# Editing a nanobody against a YjfA family protein

The target was a YjfA family protein from Bacillales.

Target sequence: MSSIIVTFGLWNNQVYAESHSYDGKSPYYNGCANSAVTKDKKWIDSVSYVELKFSTTCKTAWAKVTITQPAIYNHEADARIVRETDGKAYTCDSPEGNGVVNKGQTSCYTPMVYDFDPRRAQAQGIHAIPNSDAYNKAVTIWY

Starting nanobody, numbered sequentially along the chain: QVQLVESGGGLVQPGRSLRLSCAASGYVLFGDRMAWYRQAPGKQRELVASINSLGRTKYADSVKGRFTISRDNGKNTVYLQMNSLKPEDTAVYYCNVVGTNYWGQGTQVTVSS

Predicted complex (target, then binder):
Amino acid sequence: MSSIIVTFGLWNNQVYAESHSYDGKSPYYNGCANSAVTKDKKWIDSVSYVELKFSTTCKTAWAKVTITQPAIYNHEADARIVRETDGKAYTCDSPEGNGVVNKGQTSCYTPMVYDFDPRRAQAQGIHAIPNSDAYNKAVTIWY
Amino acid sequence: QVQLVESGGGLVQPGRSLRLSCAASGYVLFGDRMAWYRQAPGKQRELVASINSLGRTKYADSVKGRFTISRDNGKNTVYLQMNSLKPEDTAVYYCNVVGTNYWGQGTQVTVSS
Repeated sequence: MSSIIVTFGLWNNQVYAESHSYDGKSPYYNGCANSAVTKDKKWIDSVSYVELKFSTTCKTAWAKVTITQPAIYNHEADARIVRETDGKAYTCDSPEGNGVVNKGQTSCYTPMVYDFDPRRAQAQGIHAIPNSDAYNKAVTIWY
Repeated sequence: QVQLVESGGGLVQPGRSLRLSCAASGYVLFGDRMAWYRQAPGKQRELVASINSLGRTKYADSVKGRFTISRDNGKNTVYLQMNSLKPEDTAVYYCNVVGTNYWGQGTQVTVSS
């Protein structure tokens, strides 16, 4: 499906056709991760961080959360990628992500959103607070 | 600016179902405990159901077995499926990020013949 840009005049936000064939695909689809760079990194707490990843060849973004030691809880961490223009979003637990960070694991990644200009995306990460219903969280810049 | 917007309310007959949605903008629900409250005229606002970021739920006794709270972290949205509705379920239903002042404006649910 081709992306189409539609302008509604000078005073309105541009309306873009946001669907793209890369939306919801694994970062490893079509070699996109081969050109991955980190556009922003934020610590969630002293032992975990979230990265906004970007494929320079595919013009896609995804989120990756990392814990510096293997997780000691199931569902210990998760990540979310969100595209600003239409709100399209995925988590590590979405189809084509690699699942939440469970005991013994150190990271997870989300599927991609297409993020060619003027689009922007933000990565969000959460890491469990021991003995709590709550998670620490951090968000990256929009890129 | 943070907005929680409830939708899906309406007028229905007893025994019917409704599904409420709560979508957030300007705030990331990911990682938070979320709740539905309701308030009938002349009554105090009461907790109906809550769900944490892992999907663990709690329910008021009056709705157990009939209502189901769920969430979709990808869509930044929380849902309340209300089955077997009774006249006593009539209220304005509010979505809340637990532990914050973030509330929606409410959606009216009316159950009557």

Nothing here was measured in a lab: every structure and every effect on binding is a model's prediction.

## CDR1 and CDR2 at the target surface

The first design made the binder edits Gly31→Asn, Arg33→Asn and Asn52→Gly. In CDR1, Gly31 had grazed target Ile126 and Tyr135, and Arg33 had grazed target Asp133. In CDR2, Asn52 had hydrogen-bonded to that aspartate. Honestly, the mutant looked like a big step backward in the prediction. It had no reliable docked position, so contacts could not explain the loss. The starting nanobody remained the parent sequence, the best so far and the base for further edits.

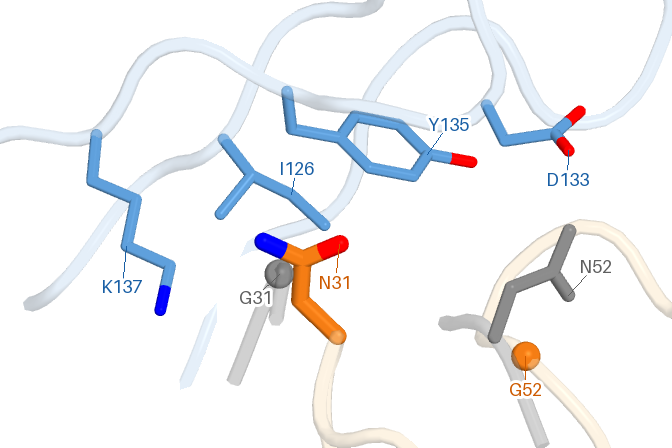
Gly31→Asn and Asn52→Gly, with old side chains in gray, new ones in orange, and target Ile126, Asp133, Tyr135 and Lys137 in blue. These views use one predicted model apiece and draw its polar contacts as dashes; the discussion ignores those that don't recur across predictions.

Next came Phe30→Met, Asp32→Gln and Arg56→Phe. Phe30 had lain across two target strands, Asp78 to Arg80 and Gln124 to Ile126. Asp32 had formed a salt bridge with target Lys137, while Arg56 had no regular partner. What these edits did, basically, was reduce predicted binding. The placement was uncertain, but losing the aromatic ring or the charge pair could have been responsible.

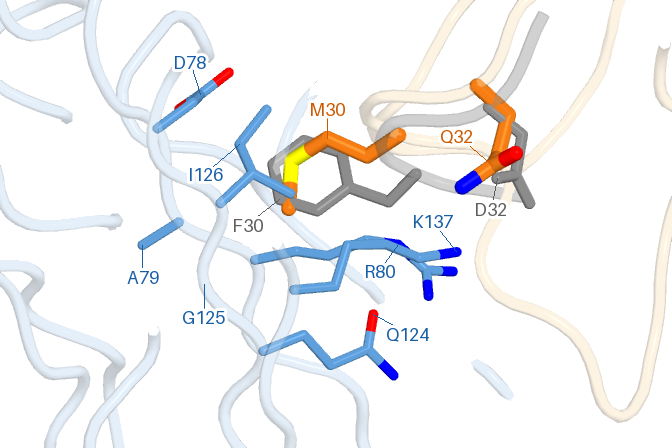
Phe30→Met and Asp32→Gln, with target Asp78, Arg80, Gln124, Ile126 and Lys137.

Another design paired Val28→Leu with Asp32→Thr. Val28 had rested on target Gln124 and made a backbone hydrogen bond to target Lys137, the salt-bridge partner of Asp32. The computed verdict was destabilizing for binding. No dependable complex emerged, though a neutral threonine could not have kept the salt bridge.

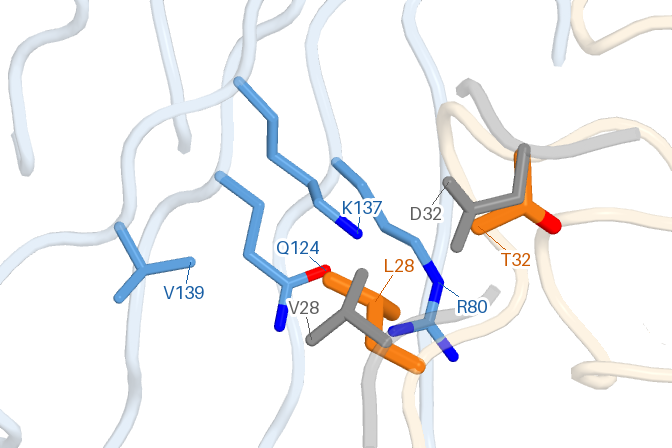
Val28→Leu and Asp32→Thr, with target Arg80, Gln124, Lys137 and Val139.

Arg33→Ile, Ser53→Arg and Leu54→Ile went in together. Arg33 had brushed target Asp133, Ser53 had leaned on target Tyr135, and Leu54 had touched both that tyrosine and target His75. Our model estimated that the trio diminished binding. It could not place the binder with confidence, leaving the cause open.

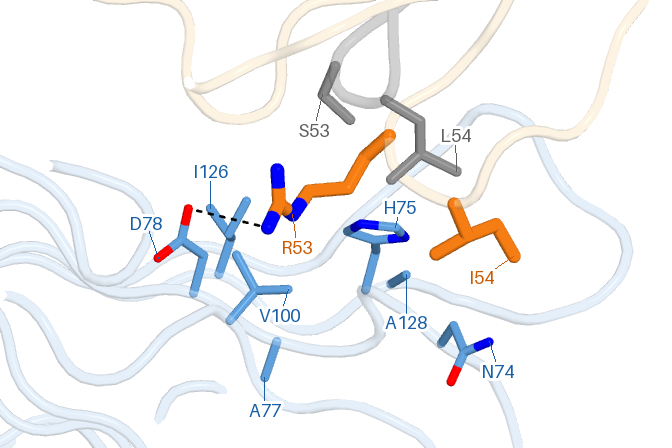
Ser53→Arg and Leu54→Ile, with target Asn74, His75, Asp78 and Ile126.

Asn52→Lys alone replaced the binder's hydrogen-bonding partner for target Asp133. Honestly, this one looked like a wash in the model. The lysine lay against the same aspartate and formed a salt bridge. Charged groups give up favorable contacts with water when they pair, which may be why this was an even trade.

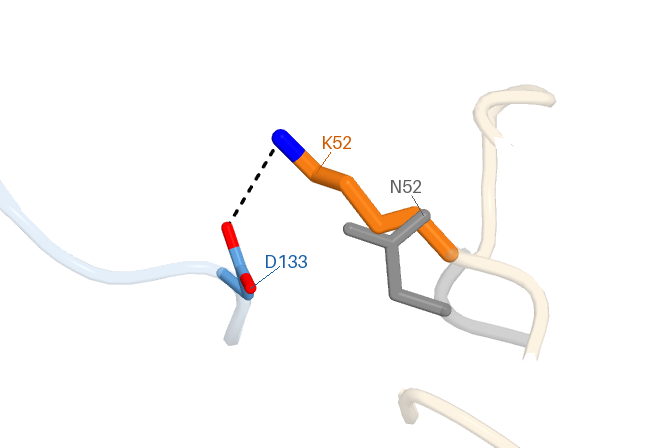
Asn52→Lys, with target Asp133.

Val28→Asn and Arg33→Lys changed the valine on target Gln124 and the arginine just within reach of target Asp133. Basically, the pair left predicted binding about where it was. Asn28 hydrogen-bonded to target Arg80 and Gln124 and kept the backbone bond to target Lys137, while Lys33 still only skimmed the aspartate. Polar contacts could apparently stand in for the valine's packing.

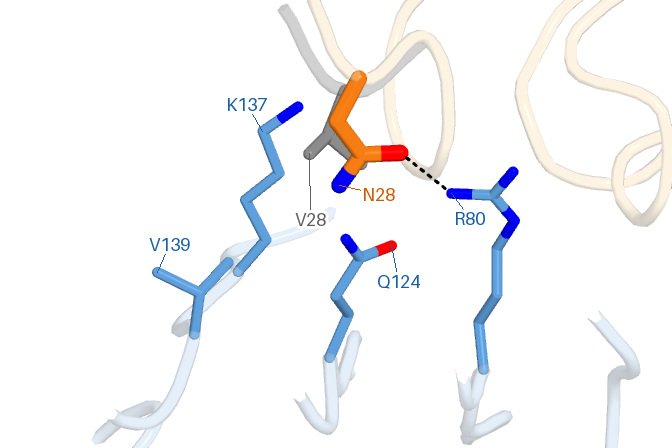
Val28→Asn, with target Arg80, Gln124, Lys137 and Val139.

Ser53→Asn lengthened a small binder side chain lying against target Tyr135. The predicted verdict was neutral for binding. Asparagine rested on the same ring without adding a hydrogen bond, so its amide seemed to have nothing extra to offer in this setting.

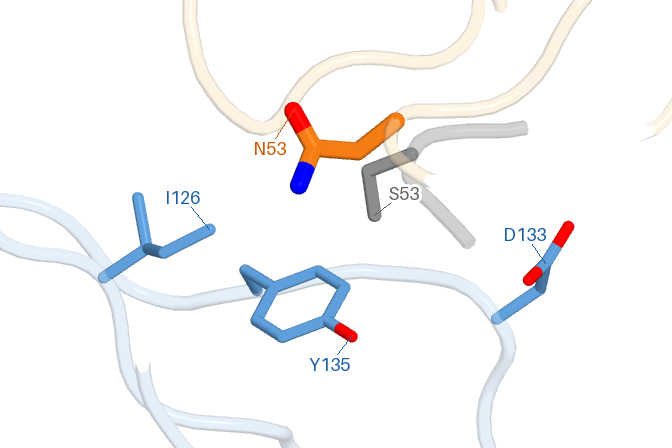
Ser53→Asn, with target Ile126, Asp133 and Tyr135.

## CDR1 and the target's strands

Still on the original parent sequence, Val28→Ile and Gly31→Arg enlarged the valine on target Gln124 and the glycine beside target Ile126 and Tyr135. Our model estimated that binding fell sharply. It gave no trustworthy arrangement to inspect. Glycine to arginine was much the bigger chemical change, but this design could not separate the two edits.

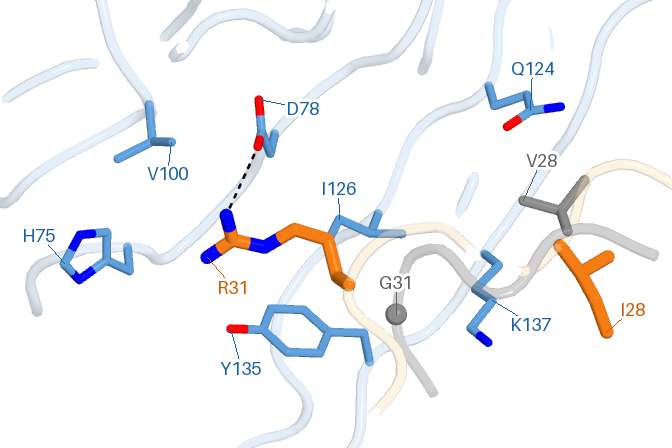
Val28→Ile and Gly31→Arg, with target Gln124, Ile126, Tyr135 and Lys137.

Phe30→Arg, Asn52→Asp and Leu54→Asp introduced charges. Phe30 had covered the target patch around Arg80 and Ile126, Asn52 had bonded to target Asp133, and Leu54 had met target His75 and Tyr135. Honestly, the modelled mutant looked far worse. Its docking was unresolved, but the original geometry would have put like charges together, binder Arg30 by target Arg80 and binder Asp52 by target Asp133.

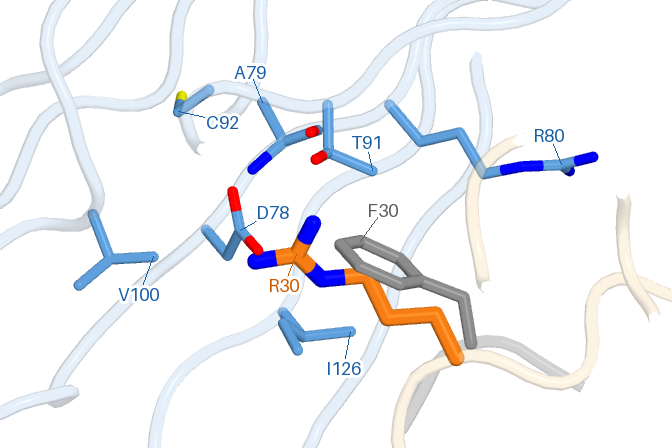
Phe30→Arg, overlaid on the parent's pose, with target Asp78, Ala79, Arg80 and Ile126.

Val28→Leu then appeared alone, at the contact with target Gln124. What it did, basically, was leave computed binding unchanged. Leucine also reached target Arg80 and preserved the backbone bond to target Lys137. That tolerance pointed to Asp32→Thr as the likely problem when the two edits were combined.

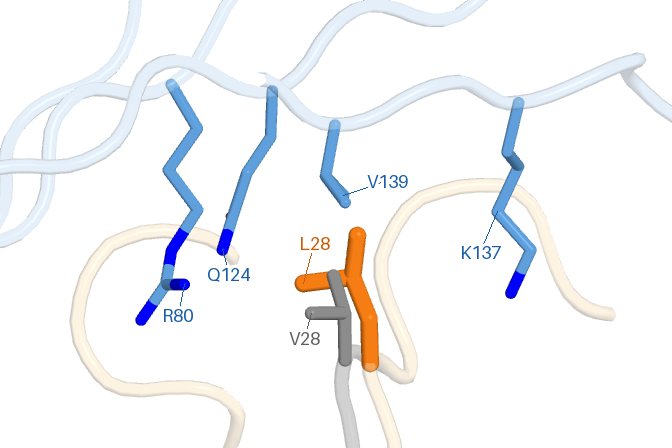
Val28→Leu, with target Arg80, Gln124, Lys137 and Val139.

Gly31→Ala added a methyl group where the binder had only lightly touched target Ile126 and Tyr135. The model's verdict was strongly destabilizing for binding, and no convincing bound position remained. Glycine fits tight spaces and adopts backbone angles that strain other residues, so either property may have mattered here.

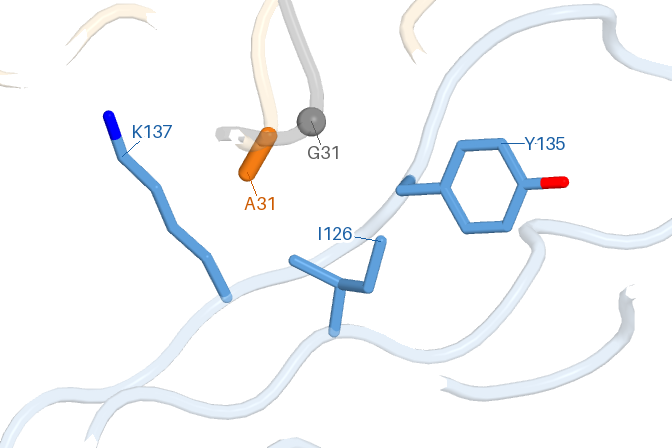
Gly31→Ala, with target Ile126, Tyr135 and Lys137.

Phe30→Met and Gly31→Met replaced both the ring spanning the target's strands and the glycine near target Tyr135. Our model estimated that they greatly diminished binding. The complex was too uncertain to read, but given the alanine result, losing the glycine may have been enough.

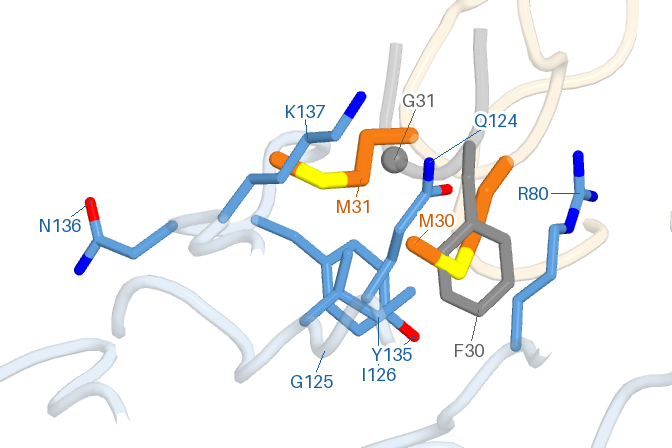
Phe30→Met and Gly31→Met, with target Arg80, Gln124, Ile126, Tyr135 and Lys137.

## Around target His75 and Asp133 to Val139

The next design combined Val28→Met, Asn52→Leu and Gly55→Arg. Val28 had touched target Gln124, Asn52 had bonded to target Asp133, and Gly55 had no lasting contact. Honestly, this mutant looked like an improvement in predicted binding, and it became the parent sequence.

Met28 now lay against target Gln124, Lys137 and Val139, and Leu52 against target Asp133, Ala134 and Tyr135. Arg55 found no steady partner, but the binder's unedited Arg56 gained a salt bridge to target Asp133. Broader packing and the new charge pair probably helped, although no single edit could be credited.

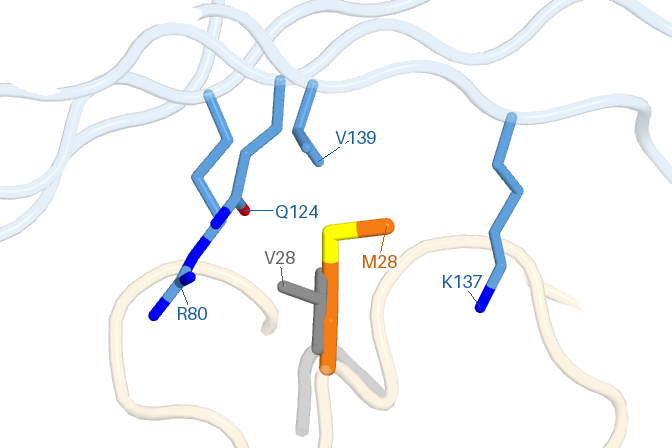
Val28→Met, with target Arg80, Gln124, Lys137 and Val139.

On that parent sequence came Leu54→Pro and Val98→Lys. Leu54 had rested on target His75, while Val98, in CDR3, had no consistent target contact. What the pair did, basically, was boost predicted binding, and both edits were carried forward. Pro54 stayed on the histidine, Lys98 made no stable contact, and binder Phe30 regained a backbone hydrogen bond to target Lys137 seen in the starting design. Proline may have stiffened CDR2 in a useful shape, but an indirect effect of the lysine was also possible.

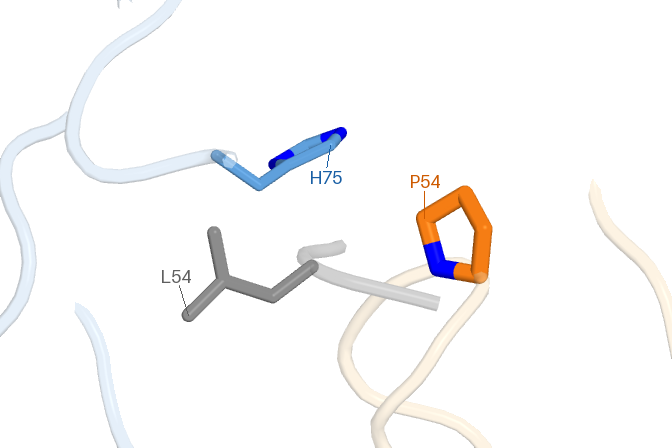
Leu54→Pro, with target His75 and the old binder overlaid on the new pose.

Tyr27→Phe, Gly31→Ala and Arg33→Ala followed. Tyr27 had grazed target Lys137, Gly31 had grazed target Ile126 and Tyr135, and Arg33 by now had a salt bridge to target Asp133. The predicted verdict was heavily destabilizing. Ala31 pressed on target Lys137, Phe27 and Ala33 held no steady contacts, and binder Phe30 lost its backbone bond. The glycine edit was again a suspect, perhaps compounded by the missing salt bridge.

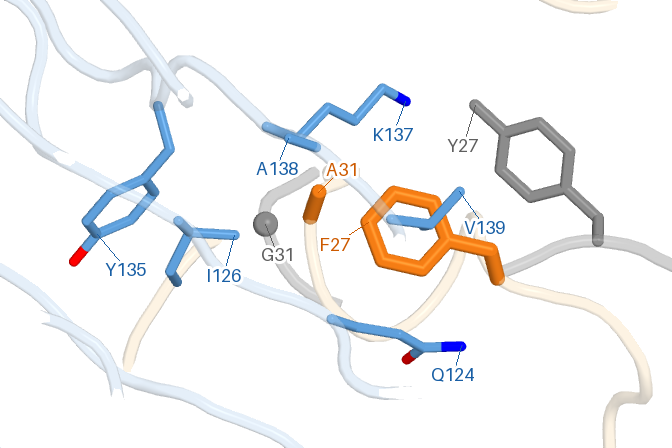
Gly31→Ala and Tyr27→Phe, with target Ile126, Tyr135, Lys137 and Val139.

Ser53→Asn returned on the current parent sequence, where the serine lay against target His75. Our model estimated that it boosted binding, and the edit was kept. Asn53 held on to the histidine and hydrogen-bonded to target Tyr135, while binder Arg55 settled against target Asn74. The same edit had been neutral earlier, so the intervening changes had probably positioned the loop where the amide could be used.

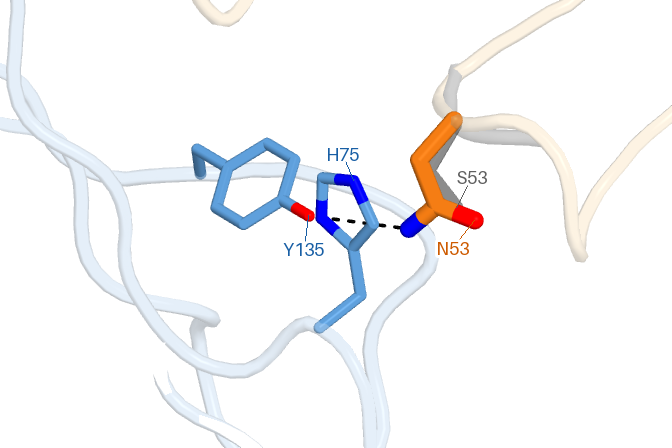
Ser53→Asn, with target His75 and Tyr135.

## The surface around target Ile126

Gly31→Arg put a long, positive side chain where the updated parent sequence had skimmed target Ile126, Tyr135 and Lys137. Honestly, the prediction looked like a major step backward. Arg31 lay against target Lys137, and binder Asp32 lost its salt bridge to that lysine. Charge repulsion may have contributed, but since neutral alanine also fared badly, crowding or backbone strain was the likelier common cause.

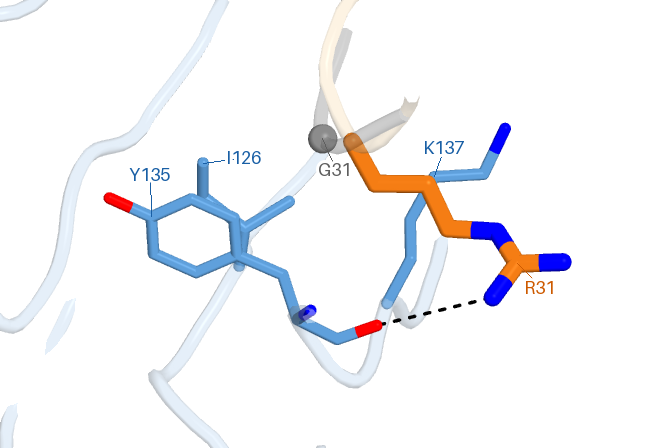
Gly31→Arg, with target Ile126, Tyr135 and Lys137.

Phe30→Trp, Arg33→Ser and Leu52→Ile altered the ring on the target's strands, a salt bridge to target Asp133, and the leucine along target Asp133 to Tyr135. What they did, basically, was cut predicted binding sharply. Trp30 kept the ring's contacts and added target Thr91, but the binder shifted. Ser33 bonded only to the aspartate's backbone, and Ile52 lost target Ala134 and Tyr135. Binder Asn53 moved from target His75 onto Tyr135, and binder Arg55 and Arg56 let go of target Asn74 and Ser132, respectively. These losses seemed to outweigh the larger ring's reach, though no one edit could be blamed.

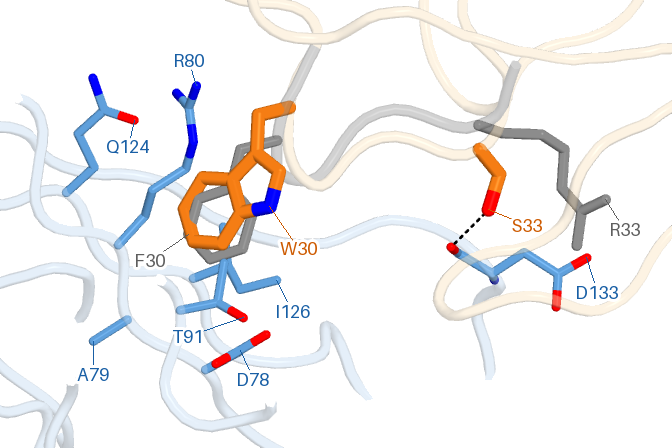
Phe30→Trp and Arg33→Ser, with target Arg80, Thr91, Ile126 and Asp133.

## What this target wants from a binder

The best design carried Val28→Met, Asn52→Leu, Ser53→Asn, Leu54→Pro, Gly55→Arg and Val98→Lys. It was predicted to bind far better than the start, with a confidently modelled interface.

Final sequence: QVQLVESGGGLVQPGRSLRLSCAASGYMLFGDRMAWYRQAPGKQRELVASILNPRRTKYADSVKGRFTISRDNGKNTVYLQMNSLKPEDTAVYYCNVKGTNYWGQGTQVTVSS

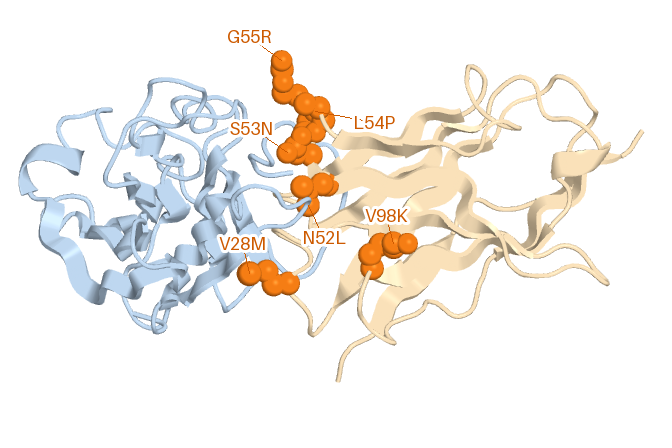
The final complex, with the target in pale blue, the binder in pale orange, and side chains that differ from the start as orange spheres.

In the binder's CDR1, the predictions favored phenylalanine at 30 across the target's strands, glycine at 31, an acidic residue at 32 for target Lys137, and a basic one at 33 for target Asp133. The glycine had the clearest evidence, since the others were only edited in combination. Position 28 tolerated several side chains, with methionine reaching target Val139.

In CDR2, they favored leucine at 52 along target Asp133 to Tyr135, proline at 54 on target His75 and, in that setting, asparagine at 53 to bond with target Tyr135. Binder Arg55 and Arg56 met target Asn74 and Asp133, while framework Asn73 and Gly74 kept backbone hydrogen bonds to target Arg80.

The predictions argued most strongly against adding a side chain at binder position 31. They also disfavored every combination that replaced the binder's Phe30 or removed the charge at 32 or 33.